Scientist: The target is a DUF1488 family protein from Derxia, or possibly one domain of it: MERSGPLHEHWLWLRLRDASGKRVTYLIERETLIALEGAEFSDLDQAYERHTDRIETAARQRFDAAGHGDAIVLTLDDLDGIG

The starting binder is an antibody Fv: VH: QVQLQQPGTDLVKPGASVKLSCKASGYDLTYSIIHWVKQRPGQGLEWIGNILYRLEVTNQNEKFKNKATLTVDKSSSTAYMHLSSLTSEDSAVYYCAIQEYYVLYWGQGTTLTVSS VL: DIVMTQSQKFMSTSVGDRVSVTCKASQNIRNKLAWYQQKPGQSPKALIYSATSRASGVPDRFTGSGSGTDFTLTISDVQSEDLTEYFCEQADGLRVTFGGGTKLEIK

In silico complex, binder last:
């Protein structure tokens, strides 16, 4: 599993791969993380650190339906369904 | 304000390929999403696709998946769109645009003419 | 794909009037709607983003309204330079679609 920091303050991203080399990129809007955290929100990296398992689980749940090289936006509904 | 440099015109023969460029000047594209849009004379705007500059991930209108290929050259801060198997239907102005938040900031466009 | 419909292709108006251009999305796009002005031979220029926010340098006579599926660009006190074409755009997610455009013409 690959992950990285924010994409210019507005998007957090991460990338999943399987053994076949299939790769899917997932993006999360800053607004989604603000909605998730409310007053606790400080920045994208800290929000990811606090919600790593939730975010990665939501990404895995959408991996099989995605194609190689796809980019997918994870919504608040995707994340709330985990928690 | 970002300035996107696109060549003003390009004249090509049917069946050829062309590589259209979009270069940022004085702007760091690392975190940018760069869009490409087609506009034929007197017609509306047609989204071709985009590329996330840093990640080099593309999203593309299915209509253009066999026509256009989007790439970047990070050493020159330039985005490219390669158009293949050109026909007269490909004669159009092609814009690149940078997305900031949920709005596009447009280059001046390249007028591509496909003519025998 | 999300279809953006501008039902009026042409609208007639006069300098000094108030005119409203409408745009309808085929599904809820929240407030992820932008409006662009395009003059002949020029690239589009951003007017409104996030449905209601005015882009930098855009005059106060341009206002955006709406959310969800129904959006409106209103031009108060129309000026002669406003008699040109307007496009809506949705960017809810990474994929973009445009409305067909509405051209304002002198009455």
């Amino acid at each position: 599993m690959e992950r990285s920091g924010p994409l210019h303050e507005h998007w957090l991203w991460l990338r999943l791969r399987d053994a076949s080399g299939k790769r899917v990129t997932y993006l999360i809007e800053r607004e989604t993380l603000i909605a998730l955290e409310g007053a606790e929100f400080s920045d994208l990296d800290q929000a990811y650190e606090r919600h790593t398992d939730r975010i990665e689980t939501a990404a895995r749940q959408r991996f099989d339906a995605a194609g190689h090289g796809d980019a997918i936006v994870l919504t608040l509904d995707d994340l709330d369904g985990i928690g | 304000q970002v300035q996107l440099q696109q060549p003003g015109t390009d004249l090509v023969k049917p069946g050829a390929s062309v590589k259209l460029s979009c270069k940022a000047s004085g702007y760091d594209l690392t975190y940018s999403i760069i869009h490409w849009v087609k506009q034929r004379p007197g017609q509306g705007l047609e989204w071709i696709g985009n590329i996330l500059y840093r990640l080099e991930v593309t999203n593309q209108n299915e209509k253009f998946k066999n026509k256009a290929t989007l790439t970047v050259d990070k050493s020159s801060s330039t985005a490219y769109m390669h158009l293949s198997s050109l026909t007269s239907e490909d004669s159009a102005v092609y814009y690149c645009a940078i997305q900031e938040y949920y709005v596009l900031y447009w280059g001046q466009g390249t007028t591509l003419t496909v003519s025998s | 794909d999300i279809v953006m419909t501008q039902s009026q292709k042409f609208m007639s108006t006069s300098v000094g009037d108030r005119v409203s251009v409408t745009c309808k999305a085929s599904q809820n796009i929240r407030n992820k709607l932008a409006w662009y002005q395009q003059k002949p031979g020029q690239s589009p220029k951003a007017l409104i983003y996030s449905a209601t926010s005015r882009a930098s340098g855009v005059p106060d006579r341009f206002t955006g309204s709406g959310s969800g599926t129904d959006f409106t660009l209103t031009i108060s006190d129309v000026q002669s330079e406003d008699l040109t074409e307007y496009f809506c755009e949705q960017a809810d997610g990474l994929r973009v679609t445009f409305g067909g455009g509405t051209k304002l013409e002198i009455k």

Which part of the target concerns us?

Colleague: A surface of strands, including Trp11, Thr25, Glu29, Ala71 and Val73, with neighboring helical and loop residues. Numbering is sequential along each chain, including VH and VL. Every structure and binding outcome here comes from computation rather than experiment.

Scientist: The starting design has no reliable pose, so its contacts are unknown. What would you anticipate from VL G93L in CDR-L3?

Colleague: Essentially no predicted change. Leu93 rests against target Val73, but the substitution isn't kept.

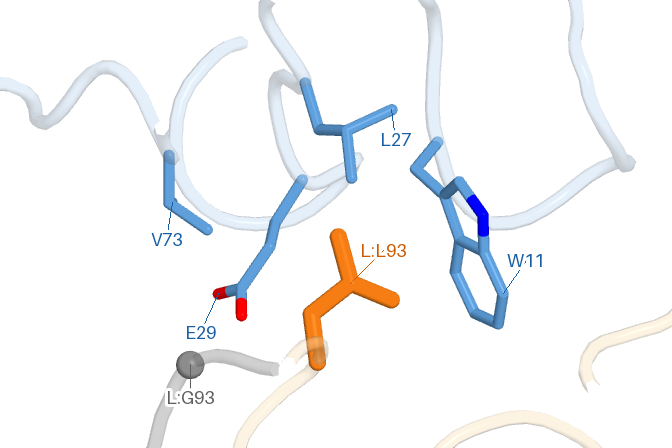
VL G93L near target Trp11 and Val73, with the old side chain gray, the new one orange and target residues blue. Dashes in these pictures mark polar contacts in a single prediction; the text counts only contacts that most of the models share.

Scientist: What's the verdict on VH L52K in CDR-H2, also without known contacts?

Colleague: Unfavorable: weaker predicted binding. The pose stays uncertain, so contacts can't say why.

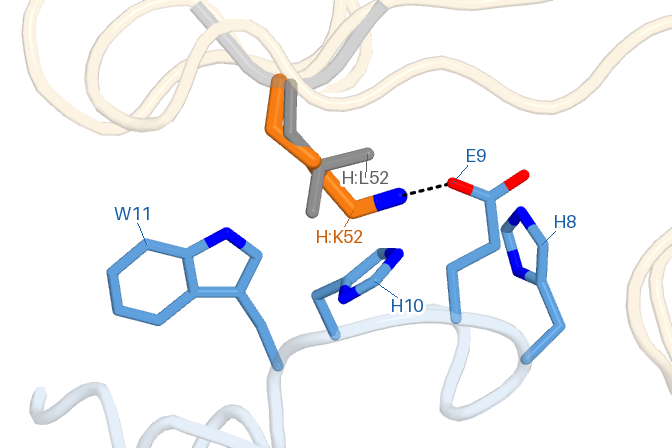
VH L52K near target His10 and Trp11, with the old binder laid onto the new pose.

Scientist: If VH T58G, in that same unplaced loop, were the only difference, would binding remain the same?

Colleague: Yes, roughly, in the prediction. There's still no dependable pose, and the starting design remains the running best.

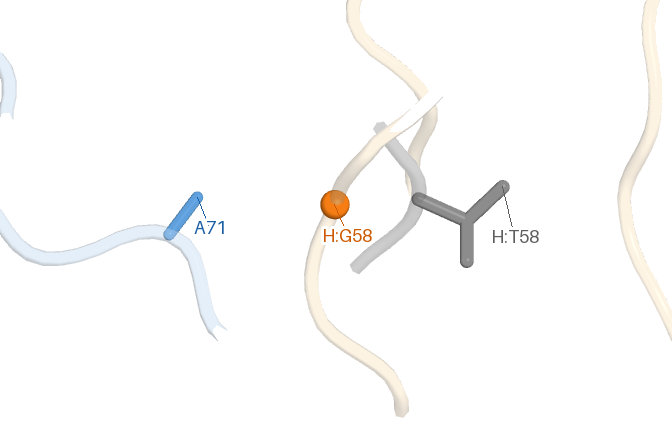
VH T58G near target Ala71.

Scientist: VH Arg54 has no known partner either. How does R54Q change affinity?

Colleague: It's predicted to raise it, giving a new running best. Gln54 just grazes target Pro6 and Leu7. A shorter, neutral side chain may suit that nonpolar patch better than arginine.

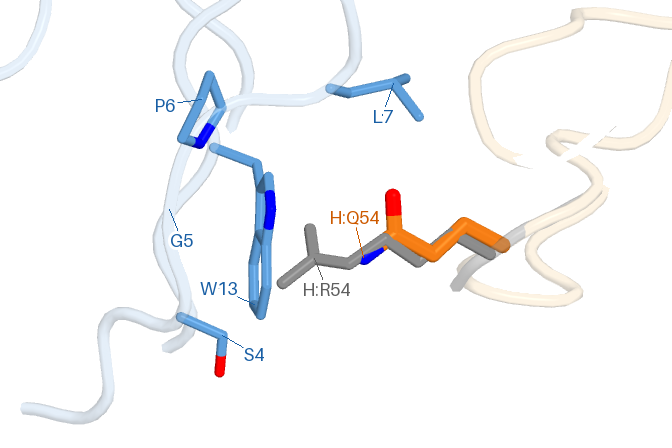
VH R54Q near target Pro6 and Leu7.

Scientist: VL Lys32 in CDR-L1 now forms a salt bridge with target Glu31. Would K32Y make the complex more or less stable?

Colleague: Less stable, as modelled, and the pose becomes uncertain. Tyrosine can't supply the positive charge that probably helps anchor the binder. Lysine stays.

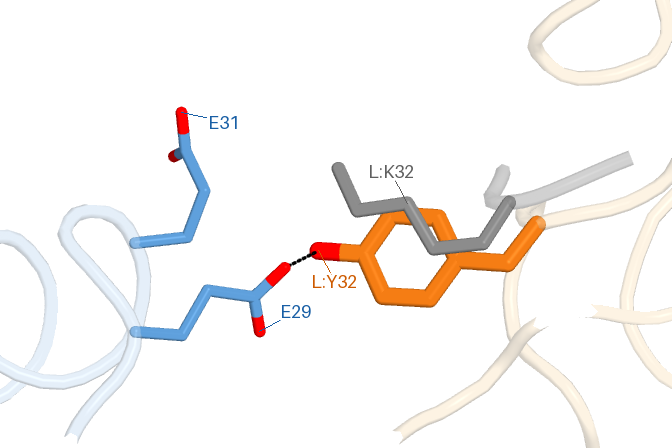
VL K32Y near target Glu29 and Glu31.

Scientist: Take VH Y53F, V57A and N59L together. Tyr53 has no steady contact, Val57 packs against target Ala71, and Asn59 hydrogen-bonds to Ala71's backbone. Better, worse or tie?

Colleague: Better, by prediction, and all three carry forward. Phe53 makes no lasting contact, Ala57 meets target Thr25 and Ala71, and Leu59 rests on Ala71. VH Thr58 gains a backbone-to-backbone hydrogen bond with Ala71, while VL Leu94 leaves target Leu27. The loop may sit closer, but no single substitution can take the credit.

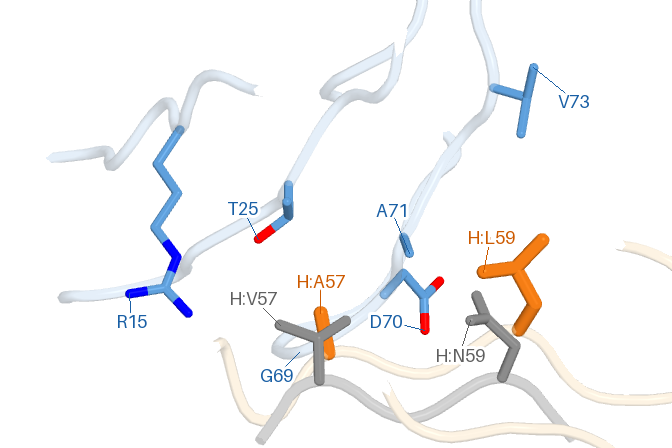
VH V57A and N59L near target Thr25 and Ala71.

Scientist: With VH Ala57 against target Thr25 and Ala71, what would you expect from A57W?

Colleague: A steep predicted decline, with no trustworthy pose. Tryptophan is probably too bulky for the space, so alanine stays.

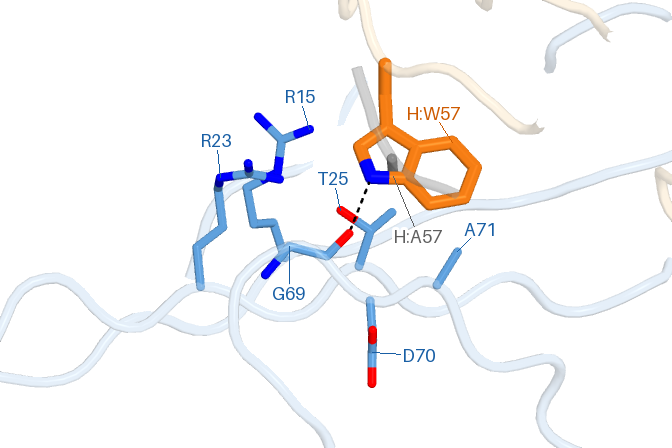
VH A57W near target Thr25 and Ala71.

Scientist: What about VH L29I and T58I with VL G93E? Leu29 has no steady contact, Thr58 bonds backbone to backbone with target Gly69 and Ala71, and Gly93 brushes target Val73.

Colleague: Very unfavorable: much weaker predicted binding and no reliable pose. A charge beside Val73 could be costly, but the substitutions can't be separated. None is kept.

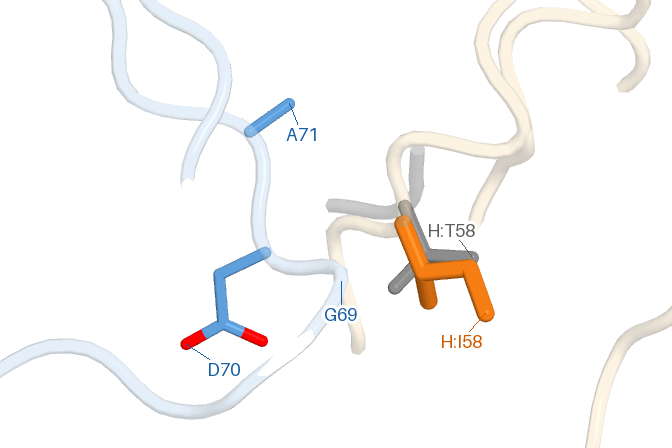
VH T58I near target Gly69 and Ala71, with the variant laid onto the earlier design's pose.

Scientist: VL Gly93 still only brushes target Val73. If G93L were the only difference from today's running best, would binding remain the same?

Colleague: No, it's predicted to increase, and this becomes the running best. Leu93 packs against Val73, while VH Tyr31 gains target Gly5 and VH Ile33 gains target Leu7. The same substitution tied earlier, so its benefit probably depends on the VH changes made since.

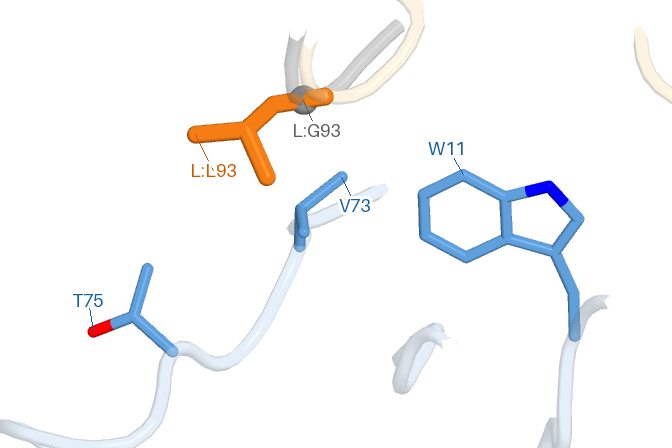
VL G93L near target Trp11, Val73 and Thr75.

Scientist: How does VL L93Y, replacing that leucine on target Val73, change affinity?

Colleague: The prediction lowers it, so leucine stays. Tyr93 still reaches Val73, but VH Tyr31 loses target Gly5 and VH Leu55 loses target Arg15. The larger ring may shift the whole binder.

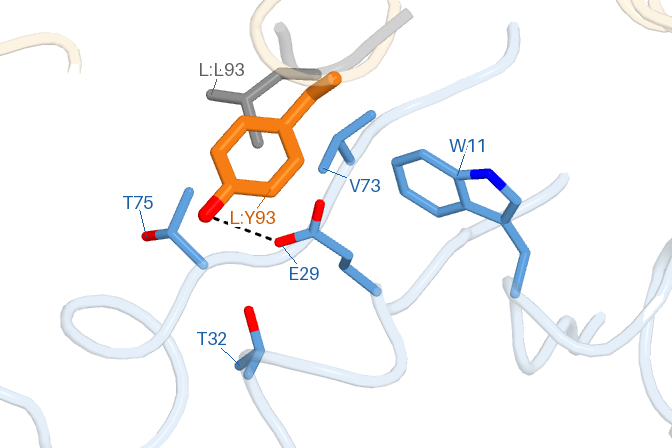
VL L93Y near target Trp11 and Val73.

Scientist: Next door, VL Asp92 has no steady target contact. Is the complex more or less stable with D92F?

Colleague: Less stable in the model, so it's dropped. Phe92 finds no partner either, and VH Tyr31 loses target Gly5. Direct contacts don't explain this.

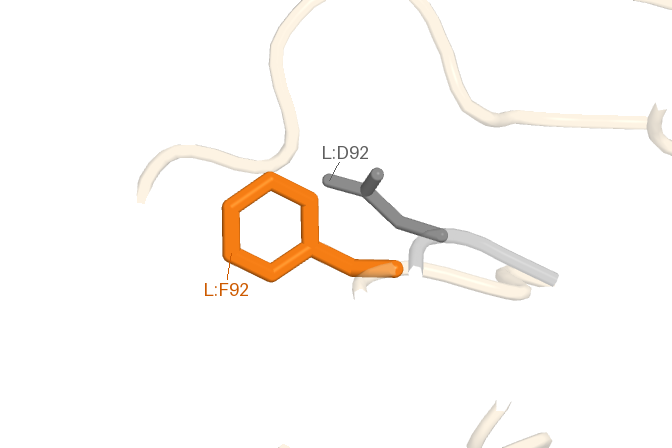
VL D92F, with no target residue close enough to draw.

Scientist: And VL D92L, at that same noncontacting aspartate: better, worse or tie?

Colleague: Predicted to be far worse. Leu92 makes no steady contact, VH Tyr31 again loses Gly5, and VH Glu56 loses its backbone hydrogen bond to target Arg23. Asp92, which stays, may support the loop's shape or simply suit an exposed position.

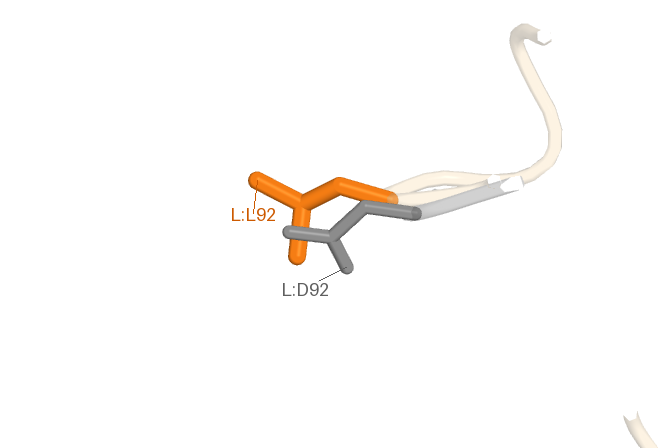
VL D92L, with no target residue close enough to draw.

Scientist: Back at VL Leu93, against target Val73, what do you anticipate from L93K?

Colleague: A large predicted decline. Lys93 holds no steady contact, and VH Ile33 loses target Leu7. A charged tip probably suits this nonpolar spot poorly, so leucine remains.

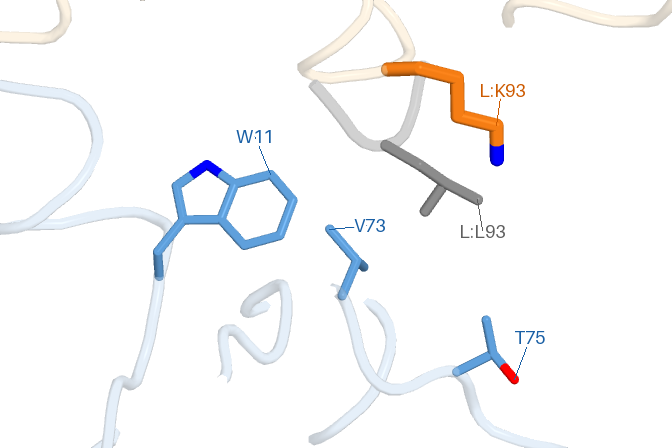
VL L93K near target Trp11 and Val73.

Scientist: What's the verdict on VH Y31H, T58G and Y102F? Tyr31 in CDR-H1 packs against target Gly5 and Pro6, Thr58 bonds to the Gly69 and Ala71 backbone, and Tyr102 in CDR-H3 hydrogen-bonds to target Glu29.

Colleague: Unfavorable: weaker computed binding, so none is kept. His31 moves to target His8, Gly58 bonds only to Ala71, and Phe102, lacking the hydroxyl, loses Glu29. VH Ile33 and Ala57 also lose their packing. Any of these losses could contribute.

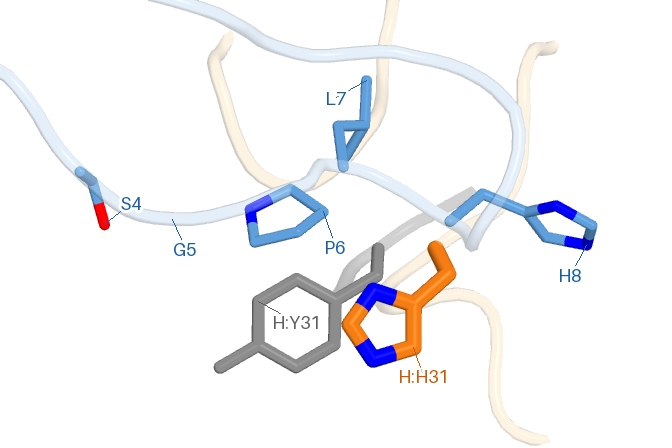
VH Y31H near target Gly5, Pro6 and His8.

Scientist: Suppose VH T58V and Y102H come with VL L93G. Thr58 bonds to target Gly69 and Ala71, Tyr102 to Glu29, and Leu93 packs against Val73. Would binding remain the same?

Colleague: No, it's predicted to fall sharply, leaving the running best unchanged. Val58 keeps both backbone bonds, but His102 only skims target Glu29 and Glu31, and Gly93 only skims Trp11 and Val73. Removing Leu93 undoes an earlier gain, though its share here isn't isolated.

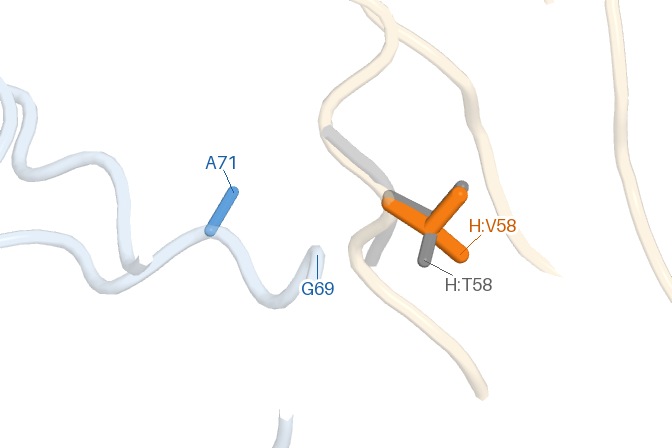
VH T58V near target Gly69 and Ala71.

Scientist: How does VH A57V, at the alanine touching target Thr25 and Ala71, change affinity?

Colleague: It greatly lowers predicted affinity. Val57 keeps both partners and VH Leu55 gains target Leu7, but VH Tyr31 loses Gly5, Ile33 loses Leu7, and Glu56 loses its bond to Arg23. Even a little extra bulk seems to displace the binder, which fits the tryptophan result.

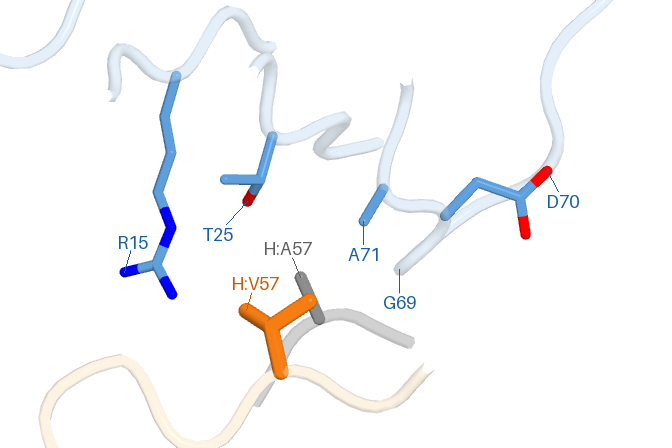
VH A57V near target Thr25 and Ala71.

Scientist: Which design is best overall?

Colleague: The one carrying VH Y53F, R54Q, V57A and N59L with VL G93L. Its predicted binding is far better than the start's, with moderate confidence in the interface: VH: QVQLQQPGTDLVKPGASVKLSCKASGYDLTYSIIHWVKQRPGQGLEWIGNILFQLEATLQNEKFKNKATLTVDKSSSTAYMHLSSLTSEDSAVYYCAIQEYYVLYWGQGTTLTVSS VL: DIVMTQSQKFMSTSVGDRVSVTCKASQNIRNKLAWYQQKPGQSPKALIYSATSRASGVPDRFTGSGSGTDFTLTISDVQSEDLTEYFCEQADLLRVTFGGGTKLEIK

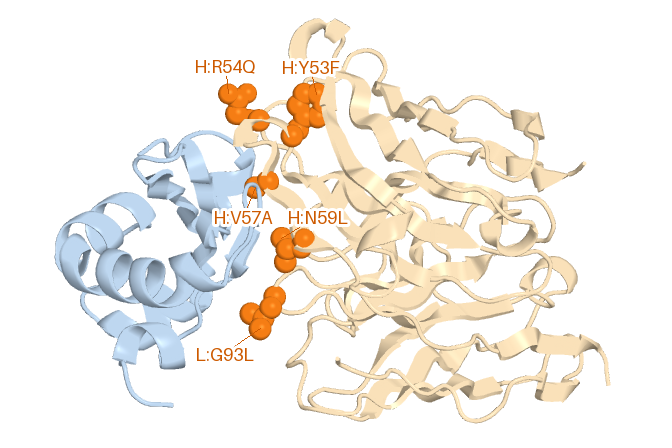
The final complex, with the target pale blue, the binder pale orange and side chains that differ from the start as orange spheres.

Scientist: So what does this target want from a binder?

Colleague: The predictions favor a close-fitting CDR-H2, with small VH Ala57 against target Thr25 and Ala71, VH Thr58 pairing with the target backbone, and neutral Gln at VH 54. Nonpolar packing surrounds it: VH Tyr31, Ile33 and Leu52 cover the target's Gly5 to Leu7 stretch, VH Leu55 meets Trp13, VH Leu59 meets Ala71, and VL Leu93 and Leu94 cover Val73 and Trp11. The target's acidic Glu29 and Glu31 take positive charges from VL Arg30 and Lys32, and Glu29 also takes a hydrogen bond from VH Tyr102.

They disfavor extra bulk at VH 57, lysine at VH 52, lysine or tyrosine at VL 93, losing the charge at VL 32, and hydrophobic replacements for VL Asp92, even though it makes no steady target contact.